The surface this binder covers is a largely nonpolar stretch of helix, strand edge and loop, dotted with polar side chains. It belongs to a Bet v I/major latex protein domain-containing protein from the Panicoideae grasses.

Target sequence: MMKGSKGHELEADVPASELWKIYGTLRFVALVHELLPLVVHQVEVVRGDGSVGTVIKVTFPPGNPCVQTYSEEFVKIDDENRVKEAAVIEGDLLSLGFITYVTRFQITEKGPSSSVITSTVEYEYHDGRPELEAAASTAPLAAAA

Starting binder, a 65-residue minibinder: MLLIFLFPLPDKVNRLILSLIGVDEDSPEYEKIKKAARKEFAEPAKELFPEVYEYYKKNKPEYVN

Predicted structure:
């Protein structure tokens, strides 16, 4: 059993409470879908209203022949500490060989008009699959340098 | 190819998206920021996912310009 995590921090000149209205709800994925359909082709709310237990299904663009999709369930939403966690429950990440794959966002107040957004993925995969360590990173878009 | 849209977009793209907070979506400023975000993302997308980029360039060019 191999376990790992990857993290990223983004500083933003936005109050933490305003960021939480976006990241703590379905609003963030809706904005990305609206602005950047090359990232999110379709989002379906399978069940729930954005609270814990909500399941969404995300479909990526149909570019090369495979339509890539996954479903995630919101397993933690902590309004006091501004932490959200979503677990992948179905789709291509599990088909690739991940046993677990969980994303976390945390919004930390840096000042009255500034914040840090901390994004983390935590995952498990079988010992015989070291190539999945590179695949765990969603950073191809972030590392487009 | 797997993209987890909640983690992470390029920092500049994320900051452009976040700059929409408090902006009236019917305003010219909203459209300006939307176009800037799409333009800023287009080069990484073209480099990393050329088939996806070409699909939208051909079928929905407003999303990559």
């Amino acid at each position: 059993m191999m376990k790992g995590s990857k993290g990223h921090e983004l500083e933003a000149d936005v109050p933490a409470s305003e960021l939480w209205k976006i990241y703590g709800t379905l609003r963030f994925v809706a904005l990305v879908h609206e602005l950047l359909p090359l990232v999110v082709h379709q989002v379906e709310v399978v069940r729930g209203d954005g609270s814990v237990g909500t399941v969404i299904k995300v479909t990526f663009p149909p570019g090369n022949p495979c339509v890539q999709t996954y479903s995630e369930e919101f397993v933690k939403i902590d309004d006091e500490n501004r932490v959200k966690e979503a677990a992948v429950i179905e789709g291509d990440l599990l088909s690739l060989g991940f046993i677990t794959y969980v994303t976390r966002f945390q919004i930390t107040e840096k000042g009255p008009s500034s914040s840090v957004i901390t994004s983390t993925v935590e995952y498990e995969y079988h010992d015989g699959r070291p190539e999945l360590e590179a695949a765990a990173s969603t950073a191809p878009l972030a590392a487009a340098a | 190819m797997l993209l987890i849209f909640l983690f992470p977009l390029p920092d500049k793209v994320n900051r452009l998206i976040l700059s929409l907070i408090g902006v009236d979506e019917d305003s010219p400023e909203y459209e300006k920021i939307k176009k800037a975000a799409r333009k800023e993302f287009a080069e990484p997308a073209k480099e990393l996912f050329p088939e996806v980029y070409e699909y939208y360039k051909k079928n929905k060019p407003e999303y990559v310009n």

All structures and binding effects here are model predictions, and experiments might show otherwise. Every replacement is made in the binder and judged against the current lead, the best design so far.

## Trial 1: Position 14

If the binder is given asparagine 14 to glutamine, it is predicted to bind the target better. In the binder's first helix, Asn14 rests against target Leu10. Glutamine keeps that contact and adds a hydrogen bond to target Tyr23, probably because its extra methylene carries the amide within reach. Binder Leu18 also meets Tyr23, although a few contacts lapse elsewhere. This variant becomes the current lead.

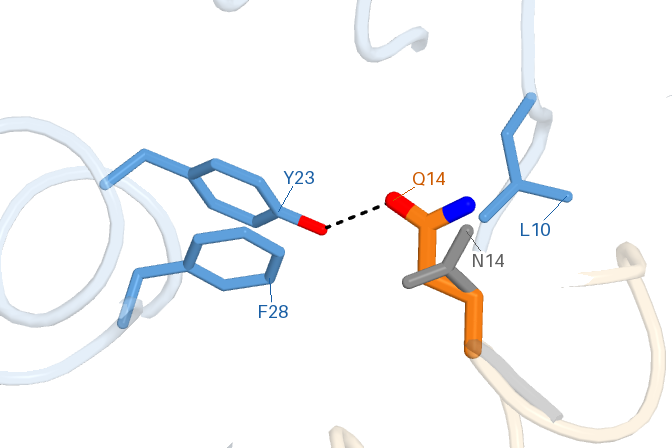
Asparagine 14 to glutamine near target Leu10, Tyr23 and Phe28, with the old side chain gray, the new one orange and target residues blue. Each close-up shows one of several predicted models, with close polar atoms joined by dashes; the text counts only contacts that most of the models share.

## Trial 2: Positions 4, 18 and 41

Once isoleucine 4 to serine, leucine 18 to phenylalanine and phenylalanine 41 to leucine are introduced, the design becomes a weaker binder in the model. Phe18 extends from target Leu19 and Tyr23 to Leu10, Ala12, Val14 and Ile117, while Leu41, in the second helix, keeps target Leu36 but loses Val39. Ser4 only grazes the target. The binder shifts and its Ile17 leaves target Leu31, so the larger ring may gain its contacts at its neighbors' expense. The lead stands.

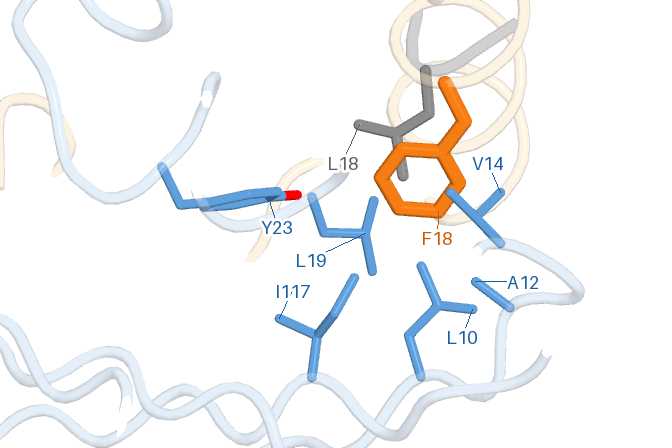
Leucine 18 to phenylalanine among target Leu10, Ala12, Val14, Leu19, Tyr23 and Ile117.

## Trial 3: Positions 4, 6 and 56

When it comes to isoleucine 4 to threonine, leucine 6 to methionine and tyrosine 56 to tryptophan, predicted binding gets much worse. Beforehand, the two residues in the binder's N-terminal loop have no stable partners, and Tyr56 in the third helix touches target Leu38. The variant cannot be placed reliably, so the cause is unclear. It is dropped.

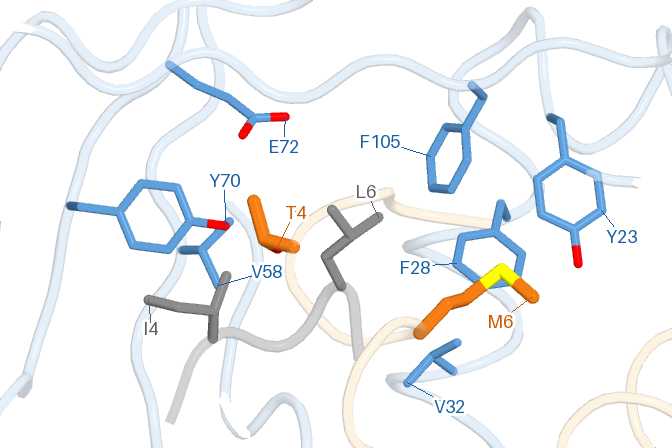
Leucine 6 to methionine and isoleucine 4 to threonine, laid onto the earlier pose near target Tyr23, Phe28 and Tyr70.

## Trial 4: Positions 20, 44, 56 and 64

Together, leucine 20 to valine, proline 44 to alanine, tyrosine 56 to valine and valine 64 to threonine are predicted to strengthen binding. Val20 reaches target Leu31 as well as Leu35, and Val56 holds target Leu38 without needing a ring. Thr64 gives up Leu38, which binder Tyr55 picks up. Position 44 has no lasting contact either way, though alanine generally suits a helix better than proline. No single replacement can be credited, and all four are carried forward.

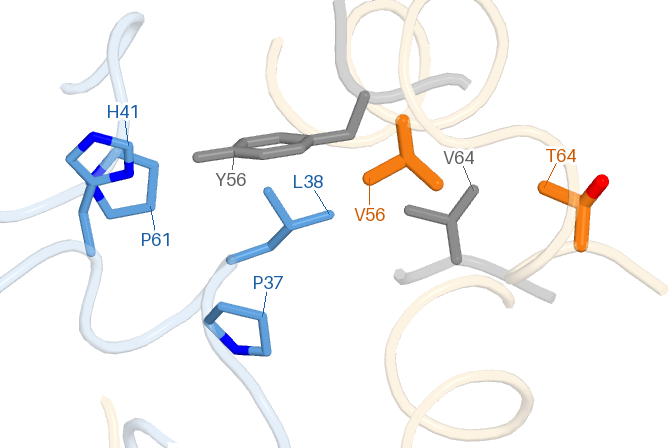
Tyrosine 56 to valine and valine 64 to threonine beside target Pro37, Leu38, His41 and Pro61.

## Trial 5: Positions 30 and 63

With tyrosine 30 to lysine and tyrosine 63 to phenylalanine, binding is expected to fall sharply relative to the current lead. Tyr30, in the second helix, hydrogen-bonds to target Glu34 and lies against both it and Leu35. Lysine keeps none of this, despite a charge that complements glutamate. In the C-terminal loop, Phe63 trades target Leu38 for Pro37. Losing the first ring is a plausible cause, though it is not tested alone. Both tyrosines stay.

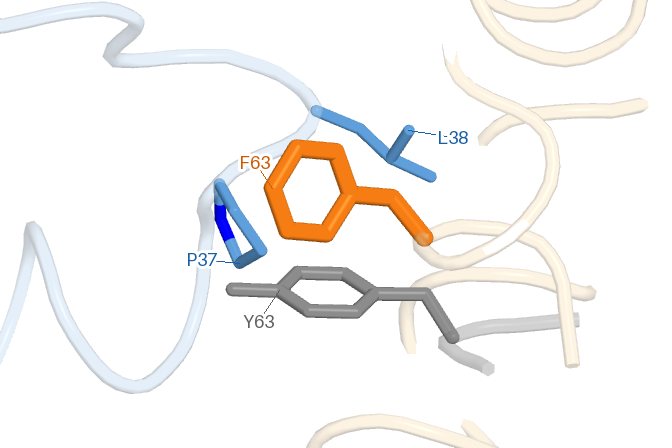
Tyrosine 63 to phenylalanine near target Pro37 and Leu38, with the old binder laid onto the new pose.

## Trial 6: Positions 1, 4, 6 and 14

The combination of methionine 1 to tyrosine, isoleucine 4 to histidine, leucine 6 to valine and glutamine 14 to glycine is expected to weaken binding greatly. The N-terminal loop gains extensively: Tyr1 reaches target Phe60, Leu93 and Tyr101, His4 hydrogen-bonds to target Ser119, and Val6 meets target Val32. Gly14, however, loses target Leu10, and glycine tends to destabilize helices. That cost may outweigh the loop's gains. The lead is unchanged.

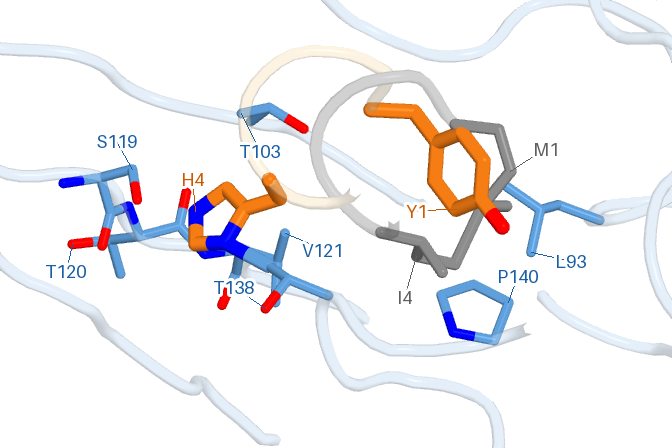
Methionine 1 to tyrosine and isoleucine 4 to histidine among target Leu93, Thr103, Ser119 and Thr138.

## Trial 7: Position 21

Given isoleucine 21 to tyrosine, the binder is predicted to bind worse. Just past the first helix, Ile21 nestles against target Val14 and Ile22. Tyrosine leaves both for target Glu18, and the binder shifts. This lone replacement suggests that the site suits a compact aliphatic group better than a long ring with a polar tip. Ile21 is retained.

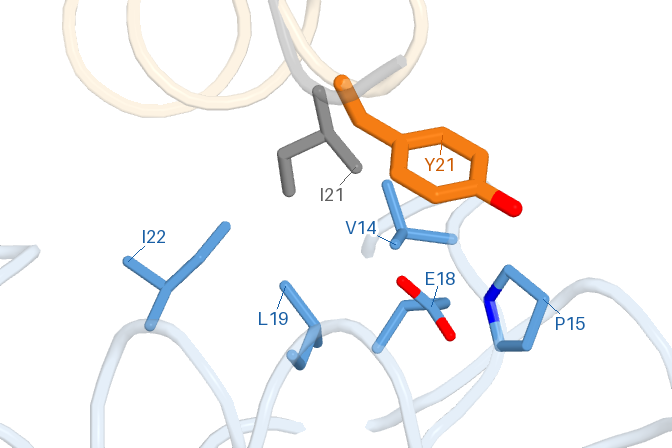
Isoleucine 21 to tyrosine near target Val14, Glu18, Leu19 and Ile22.

## Trial 8: Positions 5 and 48

Once phenylalanine 5 to glutamine and leucine 48 to asparagine are introduced, the design becomes a tighter binder by prediction. Neither old side chain has a consistent partner. Gln5 settles against target Thr103, Val121 and Thr138, while Asn48, in the second helix, brushes target Leu141 and Ala145. Exchanging idle hydrophobic groups for amides, which tolerate water, may help. Both replacements join the lead.

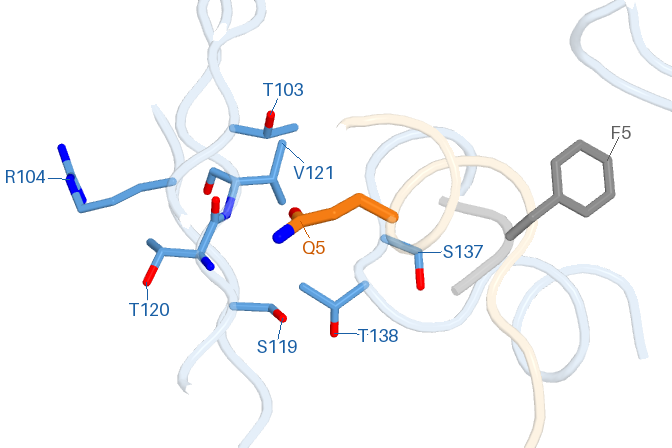
Phenylalanine 5 to glutamine near target Thr103, Val121 and Thr138, with the old binder laid onto the new pose.

## Trial 9: Positions 1, 3, 5 and 14

As for methionine 1 to glutamine, leucine 3 to glutamate, glutamine 5 to leucine and glutamine 14 to leucine, modelled binding gets far worse. In the lead, Met1 touches target Lys84 and Phe105, Leu3 lies against target Val39, Val40 and Phe60, and the glutamines contact target Thr103 and Leu10, respectively. No dependable arrangement emerges for the variant. Placing a charge among nonpolar groups or removing the amide at 14 could be responsible. The set is discarded.

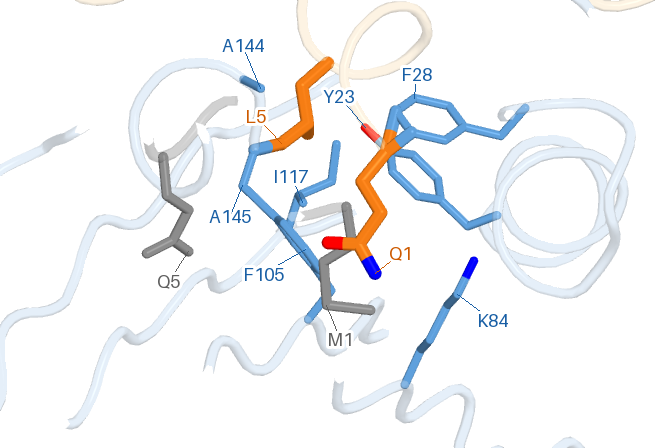
Methionine 1 to glutamine and glutamine 5 to leucine, with target Tyr23, Phe28, Lys84 and Phe105.

## Trial 10: Positions 20 and 34

In the computation, valine 20 to isoleucine with lysine 34 to arginine is predicted to weaken binding. Ile20 still touches target Leu31 and Leu35, and Arg34, in the second helix, still touches Leu35. The binder shifts, but these preserved contacts do not explain the decline. The lead stays as it is.

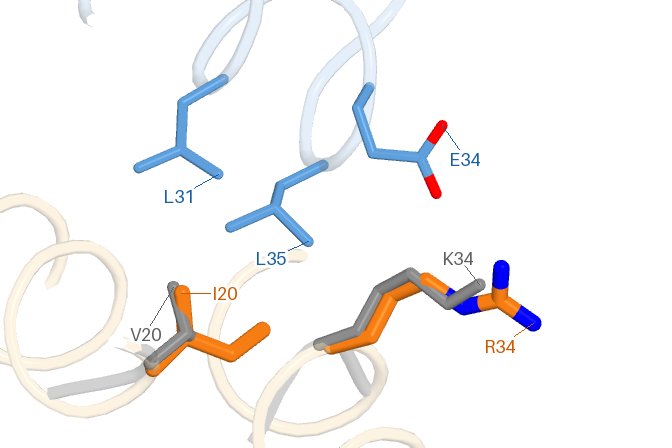
Valine 20 to isoleucine and lysine 34 to arginine beside target Leu31, Glu34 and Leu35.

## Trial 11: Positions 3, 6, 18 and 60

With leucine 3 to phenylalanine, leucine 6 to isoleucine, leucine 18 to valine and lysine 60 to glutamate, binding is expected to rise above the current lead's. Phe3 and Ile6 surrender their predecessors' nonpolar contacts and merely skim the target. Val18 keeps target Leu19 and Tyr23, and Glu60, in the C-terminal loop, keeps target Leu38. Binder Ile21 now also reaches Leu19, perhaps given room by the smaller valine. All four are adopted.

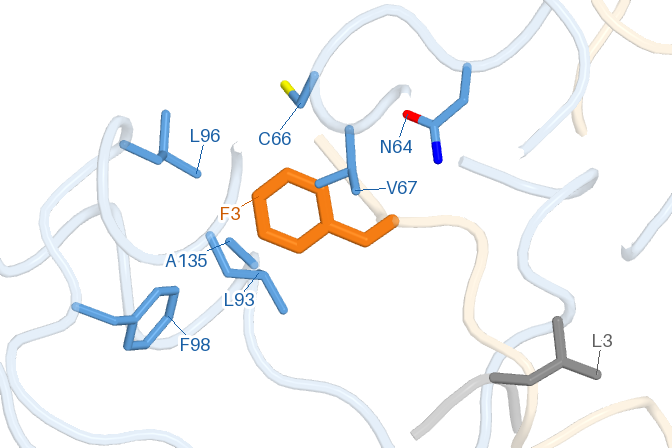
Leucine 3 to phenylalanine near target Asn64, Val67 and Leu93, with the old binder laid onto the new pose.

## Trial 12: Positions 7 and 52

The pair phenylalanine 7 to leucine and valine 52 to asparagine is expected to weaken binding. Phe7 only grazes target Thr138, and Leu7 has no regular partner, nor does either residue at 52 in the third helix. The effect may be indirect, since the binder shifts and its Tyr55 loses target Leu38 and Pro61. Neither replacement is kept.

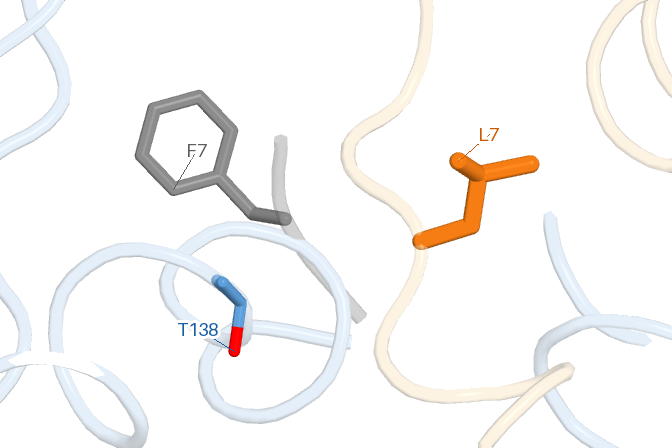
Phenylalanine 7 to leucine near target Thr138, with the old binder laid onto the new pose.

## Trial 13: Positions 2, 18 and 21

If the binder receives leucine 2 to tyrosine, valine 18 to isoleucine and isoleucine 21 to proline, it is expected to bind far worse. In the lead, Leu2 is peripheral, but Val18 and Ile21 together cover target Val14, Leu19, Ile22 and Tyr23. The variant finds no convincing placement. Proline, with its shorter reach and constrained backbone, may disrupt this cluster, although it is not isolated. The lead holds.

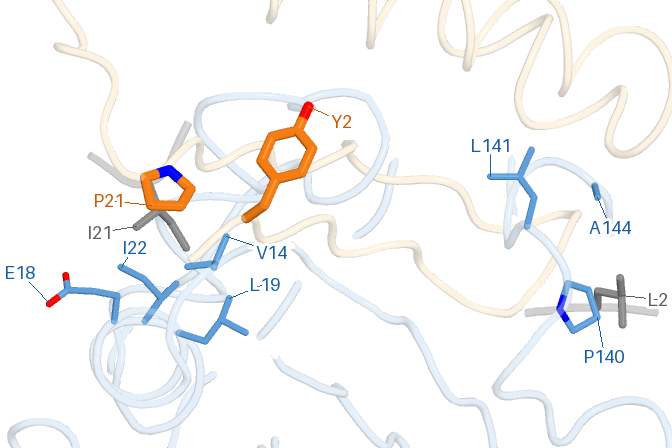
Leucine 2 to tyrosine and isoleucine 21 to proline, laid onto the earlier pose near target Val14, Ile22 and Pro140.

## Trial 14: Positions 3, 11 and 49

Once phenylalanine 3 to proline, aspartate 11 to glycine and phenylalanine 49 to leucine are in place, the design is predicted to be a tighter binder. Locally, contacts dwindle: Pro3 has no fixed partner, Gly11 in the first helix gives up a hydrogen bond to target His8, and loop residue 49 exchanges target Ala143 for a glancing touch on Asn64. But the binder shifts, and its Gln14 leaves target Leu10, regaining the hydrogen bond to Tyr23 and adding one to Ser119. That reseating may explain the gain. The three replacements are carried forward.

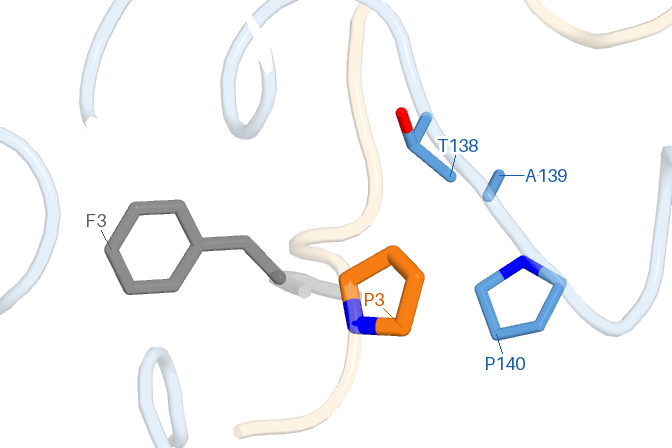
Phenylalanine 3 to proline near target Thr138, Ala139 and Pro140, with the old binder laid onto the new pose.

## Trial 15: Positions 2, 13 and 41

When it comes to leucine 2 to tyrosine, valine 13 to alanine and phenylalanine 41 to tyrosine, predicted binding stays about where it was. Position 2 remains peripheral, and Tyr41 covers target Leu36 and Val39 as phenylalanine does. Ala13 loses target Val32, which binder Ile17 takes up while releasing target Ile22 and Phe28. The exchanges appear to balance, and the lead is retained.

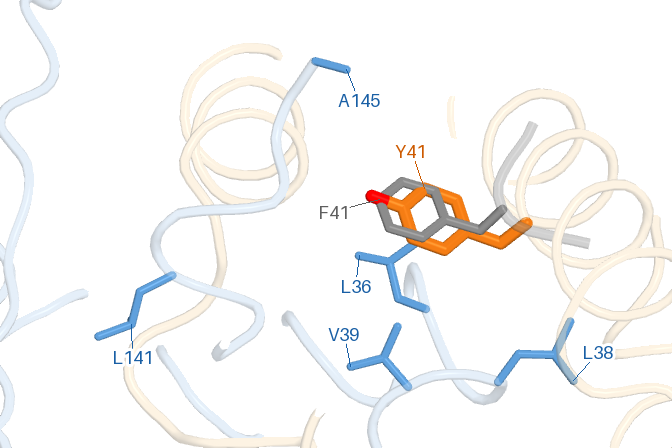
Phenylalanine 41 to tyrosine beside target Leu36, Leu38, Val39 and Leu141.

## Trial 16: Positions 8, 40, 45 and 49

Together, proline 8 to serine, glutamate 40 to alanine, alanine 45 to glycine and leucine 49 to glutamate are predicted to weaken binding severely. Ser8 and Glu49 find target Pro140 and Ala142, respectively. Position 40 stays unengaged, and Gly45 loses a faint contact with target Leu38. The binder moves and its Gln14 loses both hydrogen bonds, perhaps because removing proline and adding a helical glycine loosen the chain. The variant is set aside.

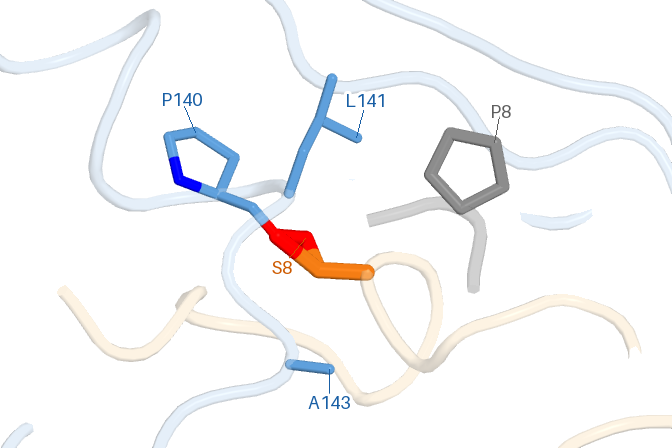
Proline 8 to serine near target Pro140, Leu141 and Ala143, with the old binder laid onto the new pose.

## Trial 17: Positions 4, 5, 6 and 10

With isoleucine 4 to proline, glutamine 5 to phenylalanine, isoleucine 6 to leucine and proline 10 to leucine, binding is expected to decrease relative to the current lead. Pro4 leaves target Cys66 and gains Leu93 and Tyr101. The previously loose positions 5 and 6 now engage target Phe60 and Val39, respectively, and Leu10 swaps target Ala142 for His8. Far along the binder, Glu60 loses its hydrogen bond to target His41, a loss the loop's new packing may not repay. None is adopted.

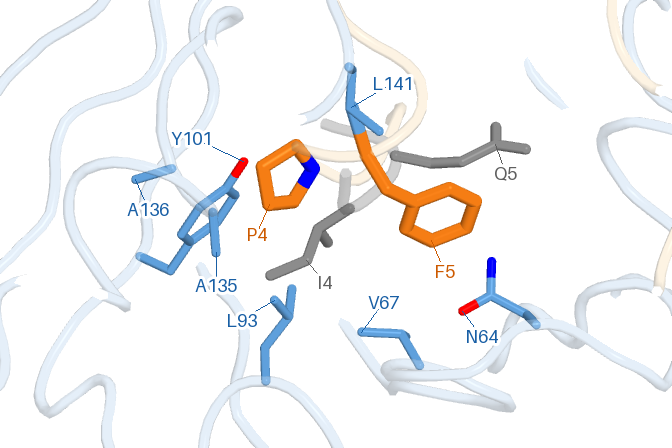
Isoleucine 4 to proline and glutamine 5 to phenylalanine near target Leu93, Tyr101 and Leu141, with the old binder laid onto the new pose.

## The design and its target

The best design comes from trial 14 and incorporates the gains of trials 1, 4, 8 and 11. It is predicted to bind far better than the starting binder, with a confidently modelled interface.

Final sequence: MLPIQIFPLPGKVQRLIVSVIGVDEDSPEYEKIKKAARKEFAEAAKENLPEVYEYVKKNEPEYTN

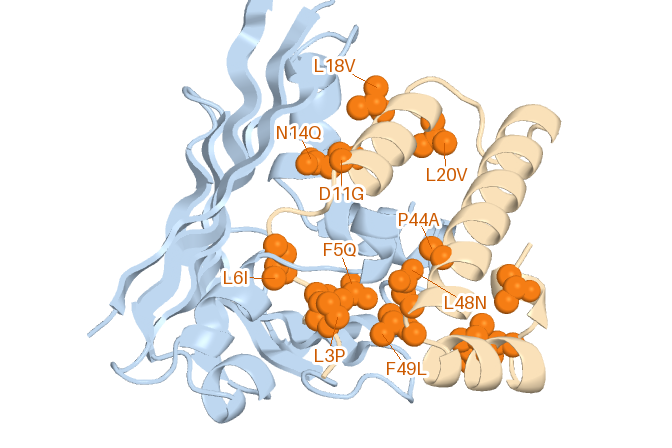
The whole final complex, with the target pale blue, the binder pale orange and side chains that differ from the start as orange spheres.

The predictions favor aliphatic side chains in and just after the binder's first helix: Ile17 against target Ile22, Phe28 and Leu31, Leu16 against target Leu35 and Leu36, a small Val18 by target Ala12, and Ile21 against target Val14, Leu19 and Ile22. Among these, position 14 favors glutamine, whose amide reaches target Tyr23 and Ser119.

In the second helix, binder Tyr30 and Lys34 cover target Leu35, Lys34 also forms a salt bridge with target Glu34, and Arg38 hydrogen-bonds to the backbone of both target residues. Binder position 41 appears to suit an aromatic ring over target Leu36 and Val39. Farther along, binder Val52, Tyr55 and Val56 meet the target loops around Pro61 and Leu38, and Glu60 pairs with target His41.

The clearest replacement to avoid is tyrosine at binder position 21. Evidence from combined replacements also counts against proline there, glycine or leucine at 14, phenylalanine at 18 and lysine at 30. Extra contacts from the N-terminal loop are an unreliable guide, and the predictions favor keeping the helices well seated over adding them.